Reshaping an antibody Fv against a FeoA-like protein

The target is a ferrous iron transporter FeoA-like domain-containing protein from Pleurocapsales: MLVQTNIKELSMGSVATVVGFDKVYGGYIGKLLAKGLTPGTTFTVLNLTLPGSEIAIMLPEKIVKLSKPEVDALCIEEIKEEEV

The starting binder is this antibody Fv: VH: DVQLQESGPSLVKPSQTLSLTCSVTGDSIINSMWSWIRKFPGNRLEYMGYVFDEGVTFYNPSLKSRISITRDTSKNQYYLDLNSVTTEDTATYYCANIFKGYWGQGTLVTVSA VL: DIVLTQSPATLSVTPGNSVSLSCRASQSVLKHLHWYQQKSHESPRLLIKYADTLVSGIPSRFSGSGSGTDFTLSINSVETEDFGMYFCQQLLYLPFTFGGGTKLEIK

Predicted starting complex, target first:
Amino acid sequence: MLVQTNIKELSMGSVATVVGFDKVYGGYIGKLLAKGLTPGTTFTVLNLTLPGSEIAIMLPEKIVKLSKPEVDALCIEEIKEEEV
Amino acid sequence: DVQLQESGPSLVKPSQTLSLTCSVTGDSIINSMWSWIRKFPGNRLEYMGYVFDEGVTFYNPSLKSRISITRDTSKNQYYLDLNSVTTEDTATYYCANIFKGYWGQGTLVTVSA
Amino acid sequence: DIVLTQSPATLSVTPGNSVSLSCRASQSVLKHLHWYQQKSHESPRLLIKYADTLVSGIPSRFSGSGSGTDFTLSINSVETEDFGMYFCQQLLYLPFTFGGGTKLEIK
């Protein structure tokens, strides 16, 4: 089940896909795109507790740190691991 | 040009702590994820965990909180501590950066009375 | 945990022939799958990243394909230096698990 949520509501190791951007924070959309956070991009959360409320995520081939306003601008859907 | 080198004892007694060092040359350990991986007899590989900036870690739940991974940026090293070892912890231990594809040569650690 | 099942466990081949090695995931890992070669007494060597991207310096006879749950490593015209173990690893869900390996040996 796909649910749009804020990345801060996830935990370390959560997997999510970028689904869009919050236009209230429209000034940060360009920065997110430049970091490779385009709709359809999948990432894994590495850390939610960096200084300055930064969040670290793993994309293909790079690790990206997101500032608080970038986090607030980012809309995502979590991809939950199925139980075995 | 980047090299990872494991160091530490090759023999550890049961119930003791296995402690390893990974020395990284040719690249800085900051802003990247640094992992420990082990290979058991029989060629089974297990991802043990990582350390990232600010000492942020992930540990495989299979290790039942026996594991600690730390780093020292001034020495450009990171470390593995595995507590309360048993003979089932006998393996070749690798340090690695799986994001960048760097692997150490591996060090065989035998747990034996 | 994501289980990666590699088949066959052992693959015997005459040098010059081509082979395909399979890795199947217990649920979709998208394209987040790496292939490694490991020869006796050596560390793993990254061959293919993200299912189909050949790593710089790896011979072009190696290629990867697949997405989701089914992945293939292909070796065109196997050379004697290619014998050894091959592992897949998924990099989407923690822990980043490995397959059980395929041993490629001389026929």
């Amino acid at each position: 089940m796909l649910v749009q949520t804020n990345i801060k509501e996830l935990s370390m190791g959560s997997v999510a896909t970028v689904v869009g951007f919050d236009k209230v924070y429209g000034g940060y959309i360009g920065k997110l795109l430049a970091k490779g956070l385009t709709p359809g991009t999948t990432f894994t959360v590495l850390n939610l507790t960096l200084p300055g409320s930064e969040i670290a995520i793993m994309l293909p081939e790079k690790i990206v740190k997101l500032s608080k306003p970038e986090v607030d601008a980012l809309c995502i859907e979590e991809i939950k691991e199925e139980e075995v | 040009d980047v090299q990872l080198q494991e160091s530490g004892p090759s023999l550890v007694k049961p119930s003791q702590t296995l402690s390893l060092t990974c020395s990284v040359t040719g690249d800085s350990i900051i802003n990247s994820m640094w992992s420990w991986i082990r290979k058991f007899p029989g060629n089974r590989l297990e991802y043990m965990g990582y350390v990232f900036d600010e000492g942020v870690t992930f540990y495989n739940p299979s290790l039942k909180s026996r594991i600690s991974i730390t780093r020292d940026t001034s020495k450009n090293q990171y470390y593995l501590d595995l507590n309360s070892v048993t003979t089932e912890d006998t393996a070749t231990y690798y340090c690695a950066n799986i994001f960048k594809g760097y692997w150490g040569q591996g060090t065989l650690v035998t747990v034996s009375a | 945990d994501i289980v990666l099942t590699q088949s066959p466990a052992t693959l015997s081949v005459t040098p010059g022939n081509s082979v395909s090695l399979s890795c199947r995931a217990s649920q979709s890992v998208l394209k987040h799958l790496h292939w490694y070669q490991q020869k006796s007494h050596e560390s793993p060597r990254l061959l293919i990243k993200y299912a189909d991207t050949l790593v710089s310096g790896i011979p072009s006879r190696f290629s990867g394909s697949g997405s989701g749950t089914d992945f293939t490593l292909s070796i065109n015209s196997v050379e004697t230096e290619d014998f050894g173990m091959y592992f897949c690893q998924q990099l989407l869900y923690l822990p980043f698990t490995f397959g059980g390996g395929t041993k490629l040996e001389i026929k």

The site spans target strands bearing Val15, Thr42, Thr44, Leu46, Asn47, Met58, Ile63 and Lys65, and loops bearing Leu50, Pro51, Pro60, Glu61 and Glu81. Binder residues are marked VH or VL and numbered sequentially along each chain; unmarked residues are the target's. All structures and binding effects here are computed, not measured. Each mutant is compared with the template, the best design so far.

1. Does isoleucine in place of VH Thr57, a CDR-H2 residue that grazes Met12, hurt or help binding? It is predicted to help, and this mutant becomes the template. The isoleucine makes no lasting contact, but the pose shifts: VH Met33 meets Ile63, VH Val56 meets Ala56, and the VH Gly55 backbone hydrogen-bonds to Asn47, while VH Tyr50 loses its bond to the Leu46 backbone. The benefit seems indirect.

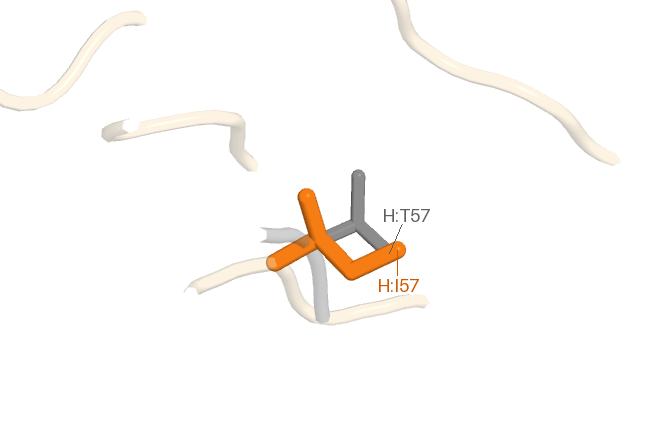
Isoleucine (orange) in place of VH Thr57 (gray), with the old binder laid onto the new pose and no target residue (otherwise blue) near enough to draw. The close-ups each come from a single predicted structure, whose polar contacts are dashed; a bond that most other predictions lack is treated as absent in the text.

2. VH Phe99 in CDR-H3 rests on Met58, Glu61 and Lys62, framework VL Lys49 forms a salt bridge with Glu61, and VL Leu92 in CDR-L3 touches Val15 while its backbone bonds to Thr44. Are asparagine, glycine and lysine in their respective places a gain, a loss or a wash? A large predicted loss. No reliable pose emerges; removing two hydrophobic side chains and a charge pair together may be too much.

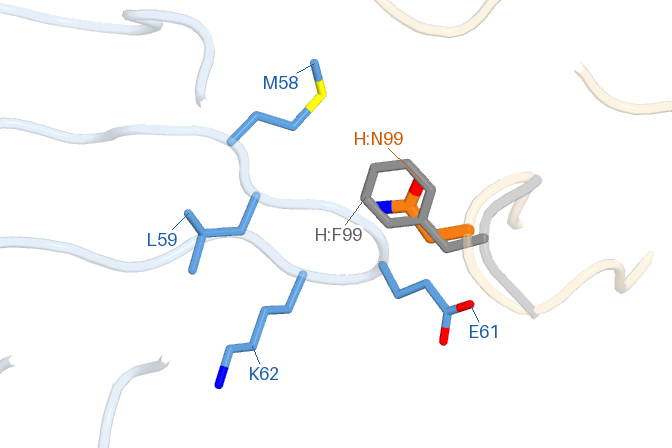
Asparagine in place of VH Phe99, laid onto the earlier pose beside Met58, Glu61 and Lys62.

3. VH Phe52 touches Ile63, VL Tyr93 lies against Val15 and Glu81, and VL Phe96 meets Met58. How does a mutant with methionine, glutamine and tryptophan in their respective places compare? It is expected to fall far below the template. With no trustworthy pose, contacts cannot tell us why.

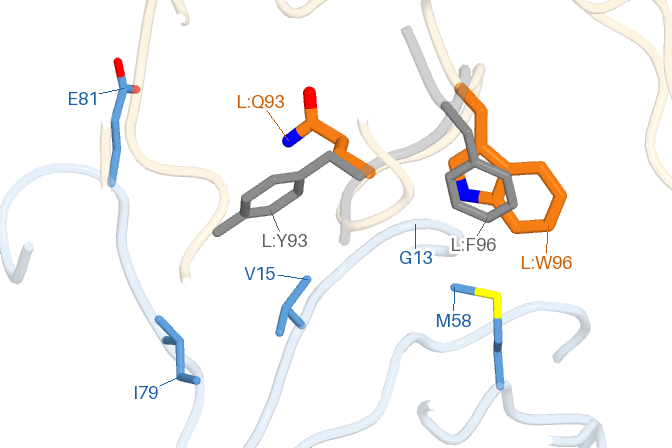
Glutamine and tryptophan in place of VL Tyr93 and VL Phe96, with Val15, Met58 and Glu81.

4. Does glutamate in place of VH Asp53, the CDR-H2 salt-bridge partner of Lys65, help or hurt? The prediction is that it hurts. Glutamate keeps the bridge and also leans on Lys65, so no lost contact explains this. Perhaps the longer, more flexible side chain costs more to hold still.

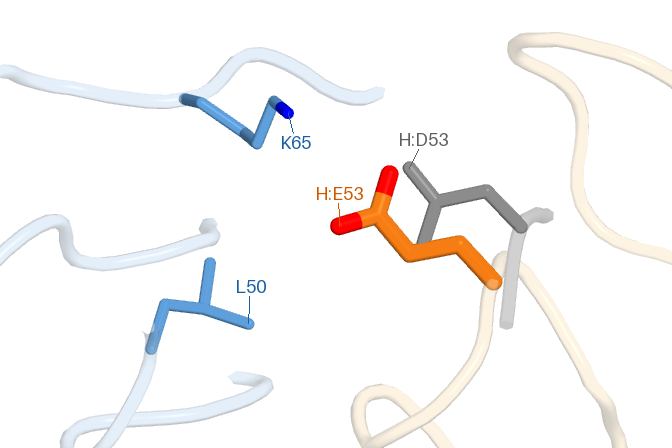
Glutamate in place of VH Asp53, with Leu50 and Lys65.

5. What of threonine in place of VL Phe96, which reaches from CDR-L3 to Met58: gain, loss or wash? A computed wash, so the template stays. Threonine has no steady hold on the target, suggesting that the ring's contact contributes little.

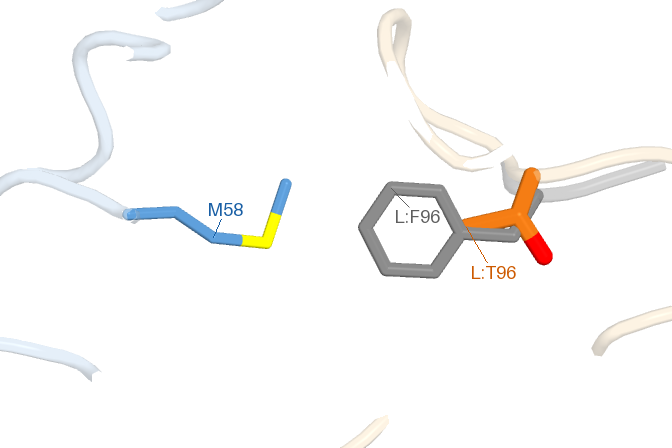
Threonine in place of VL Phe96, with Met58.

6. How does the binder fare with isoleucine in place of both VH Phe52 and VL Phe96, and serine in place of VL Gln27, residues that touch Ile63, Met58 and Glu81 respectively? It is predicted to roughly match the template, which stays. VH Ile52 still covers Ile63, so a ring seems optional there. VL Ile96 lets go of Met58, while VL Ser27 hydrogen-bonds to the Glu82 backbone, VH Met33 reaches Leu46 and VL Leu94 meets Gly13.

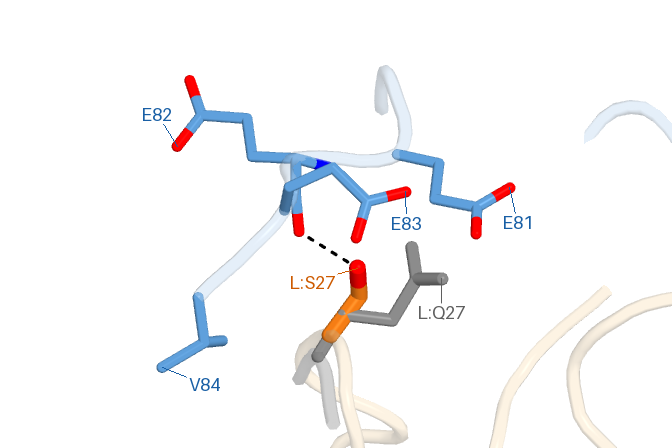
Serine in place of VL Gln27, with Glu81 and Glu82.

7. VH Tyr50 brushes Leu46, the VH Gly55 backbone bonds to Asn47, and VL Tyr93 touches Val15 and Glu81. Do arginine, aspartate and histidine in their respective places hurt or help? They hurt predicted binding badly. Those contacts persist and others appear, including VH Asp55 on Leu50, but VH Val56 leaves Leu50 and VH Phe99 leaves Glu61 and Lys62. New charges beside leucines may be costly, though no change is tested alone.

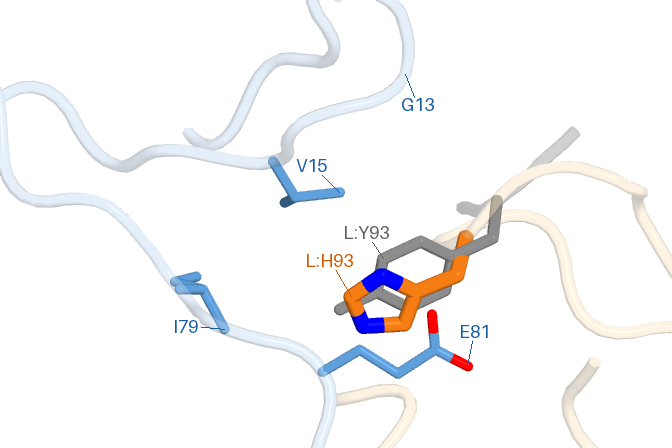
Histidine in place of VL Tyr93, with Val15, Ile79 and Glu81.

8. Take tryptophan in place of VH Phe52, which sits on Ile63, and glycine in place of VH Phe99, which covers Met58, Glu61 and Lys62: gain, loss or wash? A large loss, as modelled. The pose shifts, and VH Trp52 spreads over Ala56, Ile63 and Lys65, but VH Gly99 holds nothing. Losing the CDR-H3 side chain is a likely cause, although the bulkier tryptophan may share the blame.

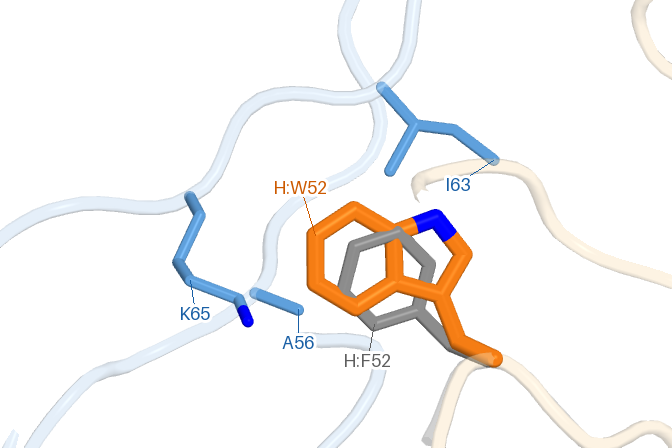
Tryptophan in place of VH Phe52, with the old binder laid onto the new pose beside Ala56, Ile63 and Lys65.

9. VH Ser32 in CDR-H1 has no stable target contact, while VL Tyr50 in CDR-L2 lies on Pro60 and Glu61 and bonds to the latter's backbone. How do aspartate and leucine in their respective places compare? This mutant is expected to outperform the template, and both changes carry forward. Leucine keeps the packing without the hydrogen bond, VL His32 gains Pro60, and VH Asp32 stays unengaged. A compact hydrophobe may suit this proline-bearing loop, but either change could be responsible.

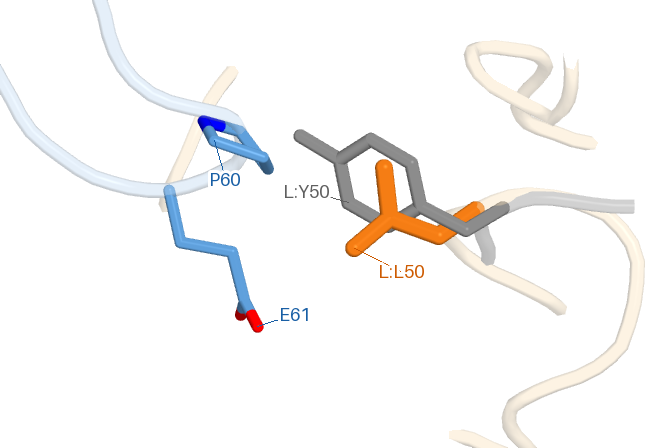
Leucine in place of VL Tyr50, with Pro60 and Glu61.

10. Does it help or hurt to put phenylalanine in place of VH Met33, against Ile63, and isoleucine in place of VH Tyr50, now against Leu46? It is predicted to hurt. Phenylalanine retains Ile63, but isoleucine loses Leu46, plausibly because it is too short.

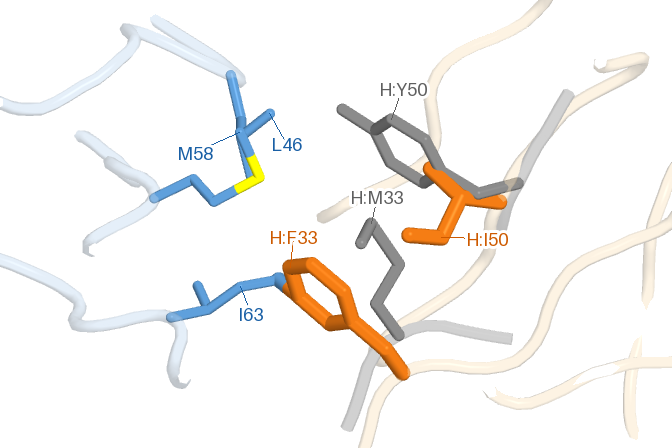
Phenylalanine and isoleucine in place of VH Met33 and VH Tyr50, with Leu46, Met58 and Ile63.

11. Is tryptophan in place of VH Phe99, which now touches Met58, Glu61, Lys62 and Ile63, a gain, a loss or a wash? A predicted wash, and phenylalanine stays. Tryptophan keeps Met58 and Glu61 and trades Lys62 and Ile63 for Pro60, apparently an even exchange.

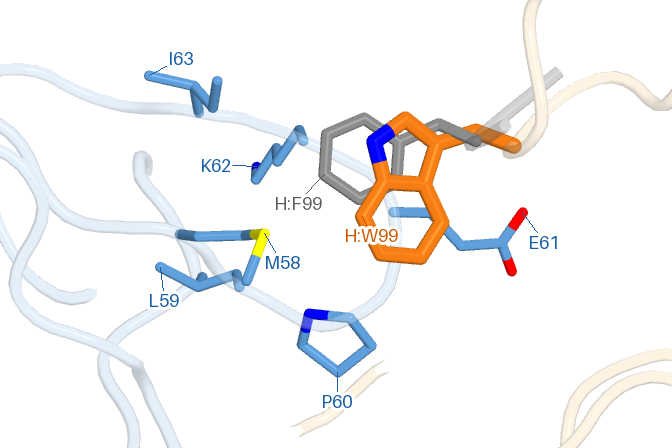
Tryptophan in place of VH Phe99, with the stretch from Met58 to Ile63.

12. VL Leu30 in CDR-L1 touches Thr42, and VL Leu92 touches Val15 and bonds to Thr44. How does the binder fare with phenylalanine and alanine in their respective places? It is expected to underperform the template. The ring adds Val15 and Ile79, while alanine keeps the backbone bond but loses Val15. Reaching Val15 from elsewhere may not replace the leucine's fit.

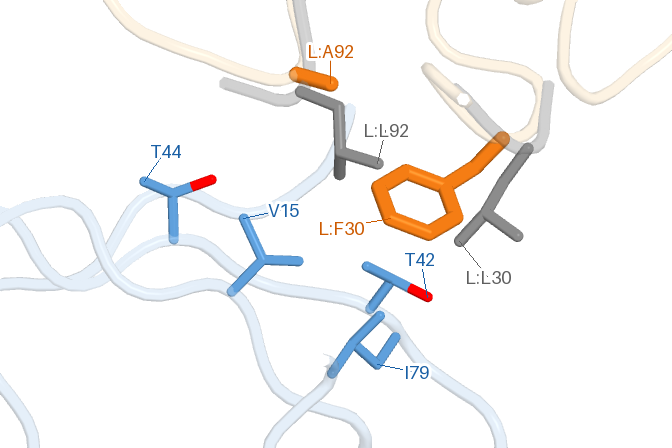
Phenylalanine and alanine in place of VL Leu30 and VL Leu92, with Val15, Thr42, Thr44 and Ile79.

13. VH Phe99 covers Met58 and Glu61 through Ile63, VL Leu30 meets Thr42, and VL Tyr93 meets Val15 and Glu81. Do leucine, tryptophan and histidine in their respective places hurt or help? Neither, by prediction, so the template stands. Leucine retains Met58 and Lys62, tryptophan moves to Ile79, and histidine keeps both partners while hydrogen-bonding to Glu81. VH Met33 also gains Met58 and VL Leu92 gains Thr42, so gains may offset losses.

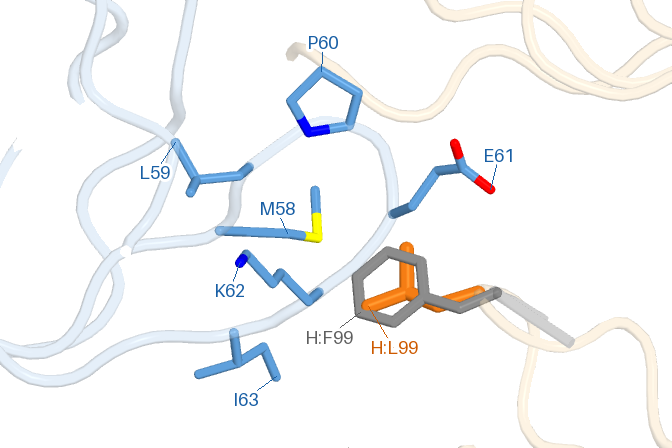
Leucine in place of VH Phe99, with the stretch from Met58 to Ile63.

14. Consider tyrosine in place of both VH Val56, nestled against Leu46, Leu50 and Ala56, and VH Ile57, which skims Met12: gain, loss or wash? A computed loss. VH Tyr56 keeps Ala56 but swaps the leucines for Asn47 and Lys65, the VH Tyr57 backbone bonds to Asn47, and VH Phe99 loses Glu61. Despite some new contacts nearby, the small valine probably suits that hydrophobic patch better.

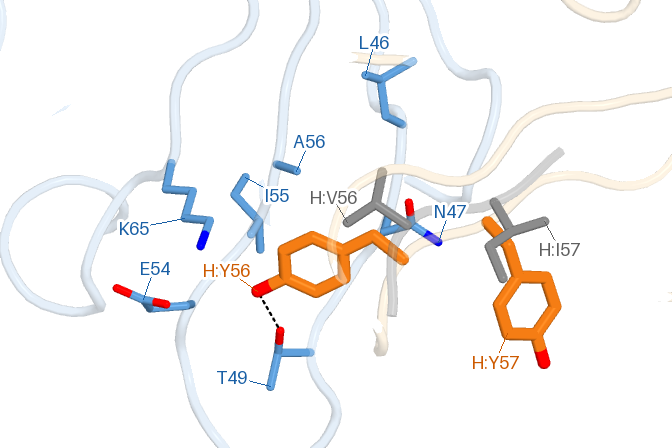
Tyrosine in place of VH Val56 and VH Ile57, with Leu46, Asn47, Ala56 and Lys65.

15. VH Asn31 now has no steady partner, the VH Gly55 backbone bonds to Asn47, and VL Leu91 grazes Met58. How do aspartate, arginine and isoleucine in their respective places compare? The mutant is predicted to outperform the template, and all three changes are kept. Arginine preserves the bond and lies along Leu50 and Pro51. VH Asp31 remains unengaged, VL Ile91 only brushes Met58 and Pro60, and Pro60 passes from VL His32 to VH Phe99. Arginine's long aliphatic stem may supply useful packing, though its effect is not isolated.

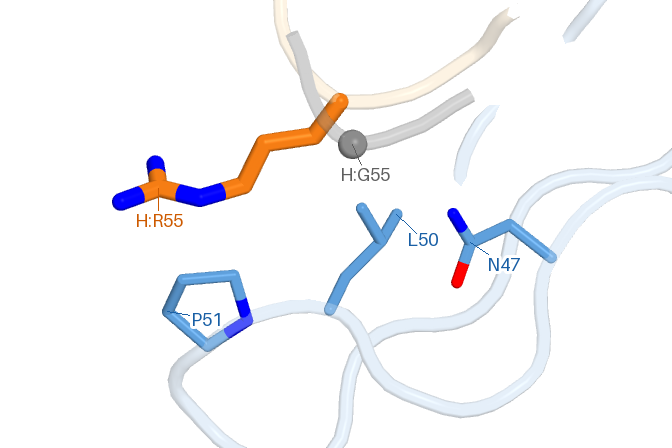
Arginine in place of VH Gly55, with Asn47, Leu50 and Pro51.

This last mutant is the best overall and is predicted to bind far better than the start. It carries VH Asp31, VH Asp32, VH Arg55, VH Ile57, VL Leu50 and VL Ile91: VH: DVQLQESGPSLVKPSQTLSLTCSVTGDSIIDDMWSWIRKFPGNRLEYMGYVFDERVIFYNPSLKSRISITRDTSKNQYYLDLNSVTTEDTATYYCANIFKGYWGQGTLVTVSA VL: DIVLTQSPATLSVTPGNSVSLSCRASQSVLKHLHWYQQKSHESPRLLIKLADTLVSGIPSRFSGSGSGTDFTLSINSVETEDFGMYFCQQILYLPFTFGGGTKLEIK

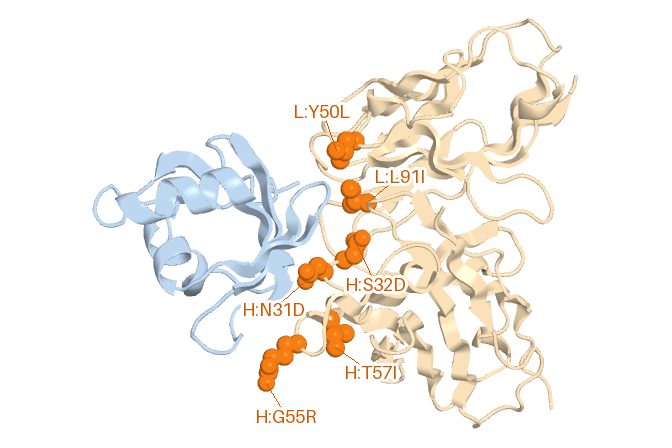
The whole final complex, with the target pale blue, the binder pale orange and the changed side chains as orange spheres.

So what does this target want? The predictions favor a substantial hydrophobic side chain at VH 99 over Met58 and the adjoining loop, hydrophobic cover for Ile63 from VH 33 and VH 52, VH Tyr50 and a compact VH Val56 around Leu46, and VL Leu92 on Val15 with its backbone bonded to Thr44. They prefer aspartate to glutamate at VH 53 opposite Lys65, and the best design retains VL Lys49 opposite Glu61.

They also favor isoleucine at VH 57 and, along with their companion changes, VL Leu50 against Pro60 and VH Arg55 along Leu50 and Pro51. VL 96 tolerates smaller residues. What they discourage, on the evidence of combined changes, is a small or polar residue at VH 99, a tiny or charged one at VL 92, a bulky ring at VH 56, and giving up VH Tyr50.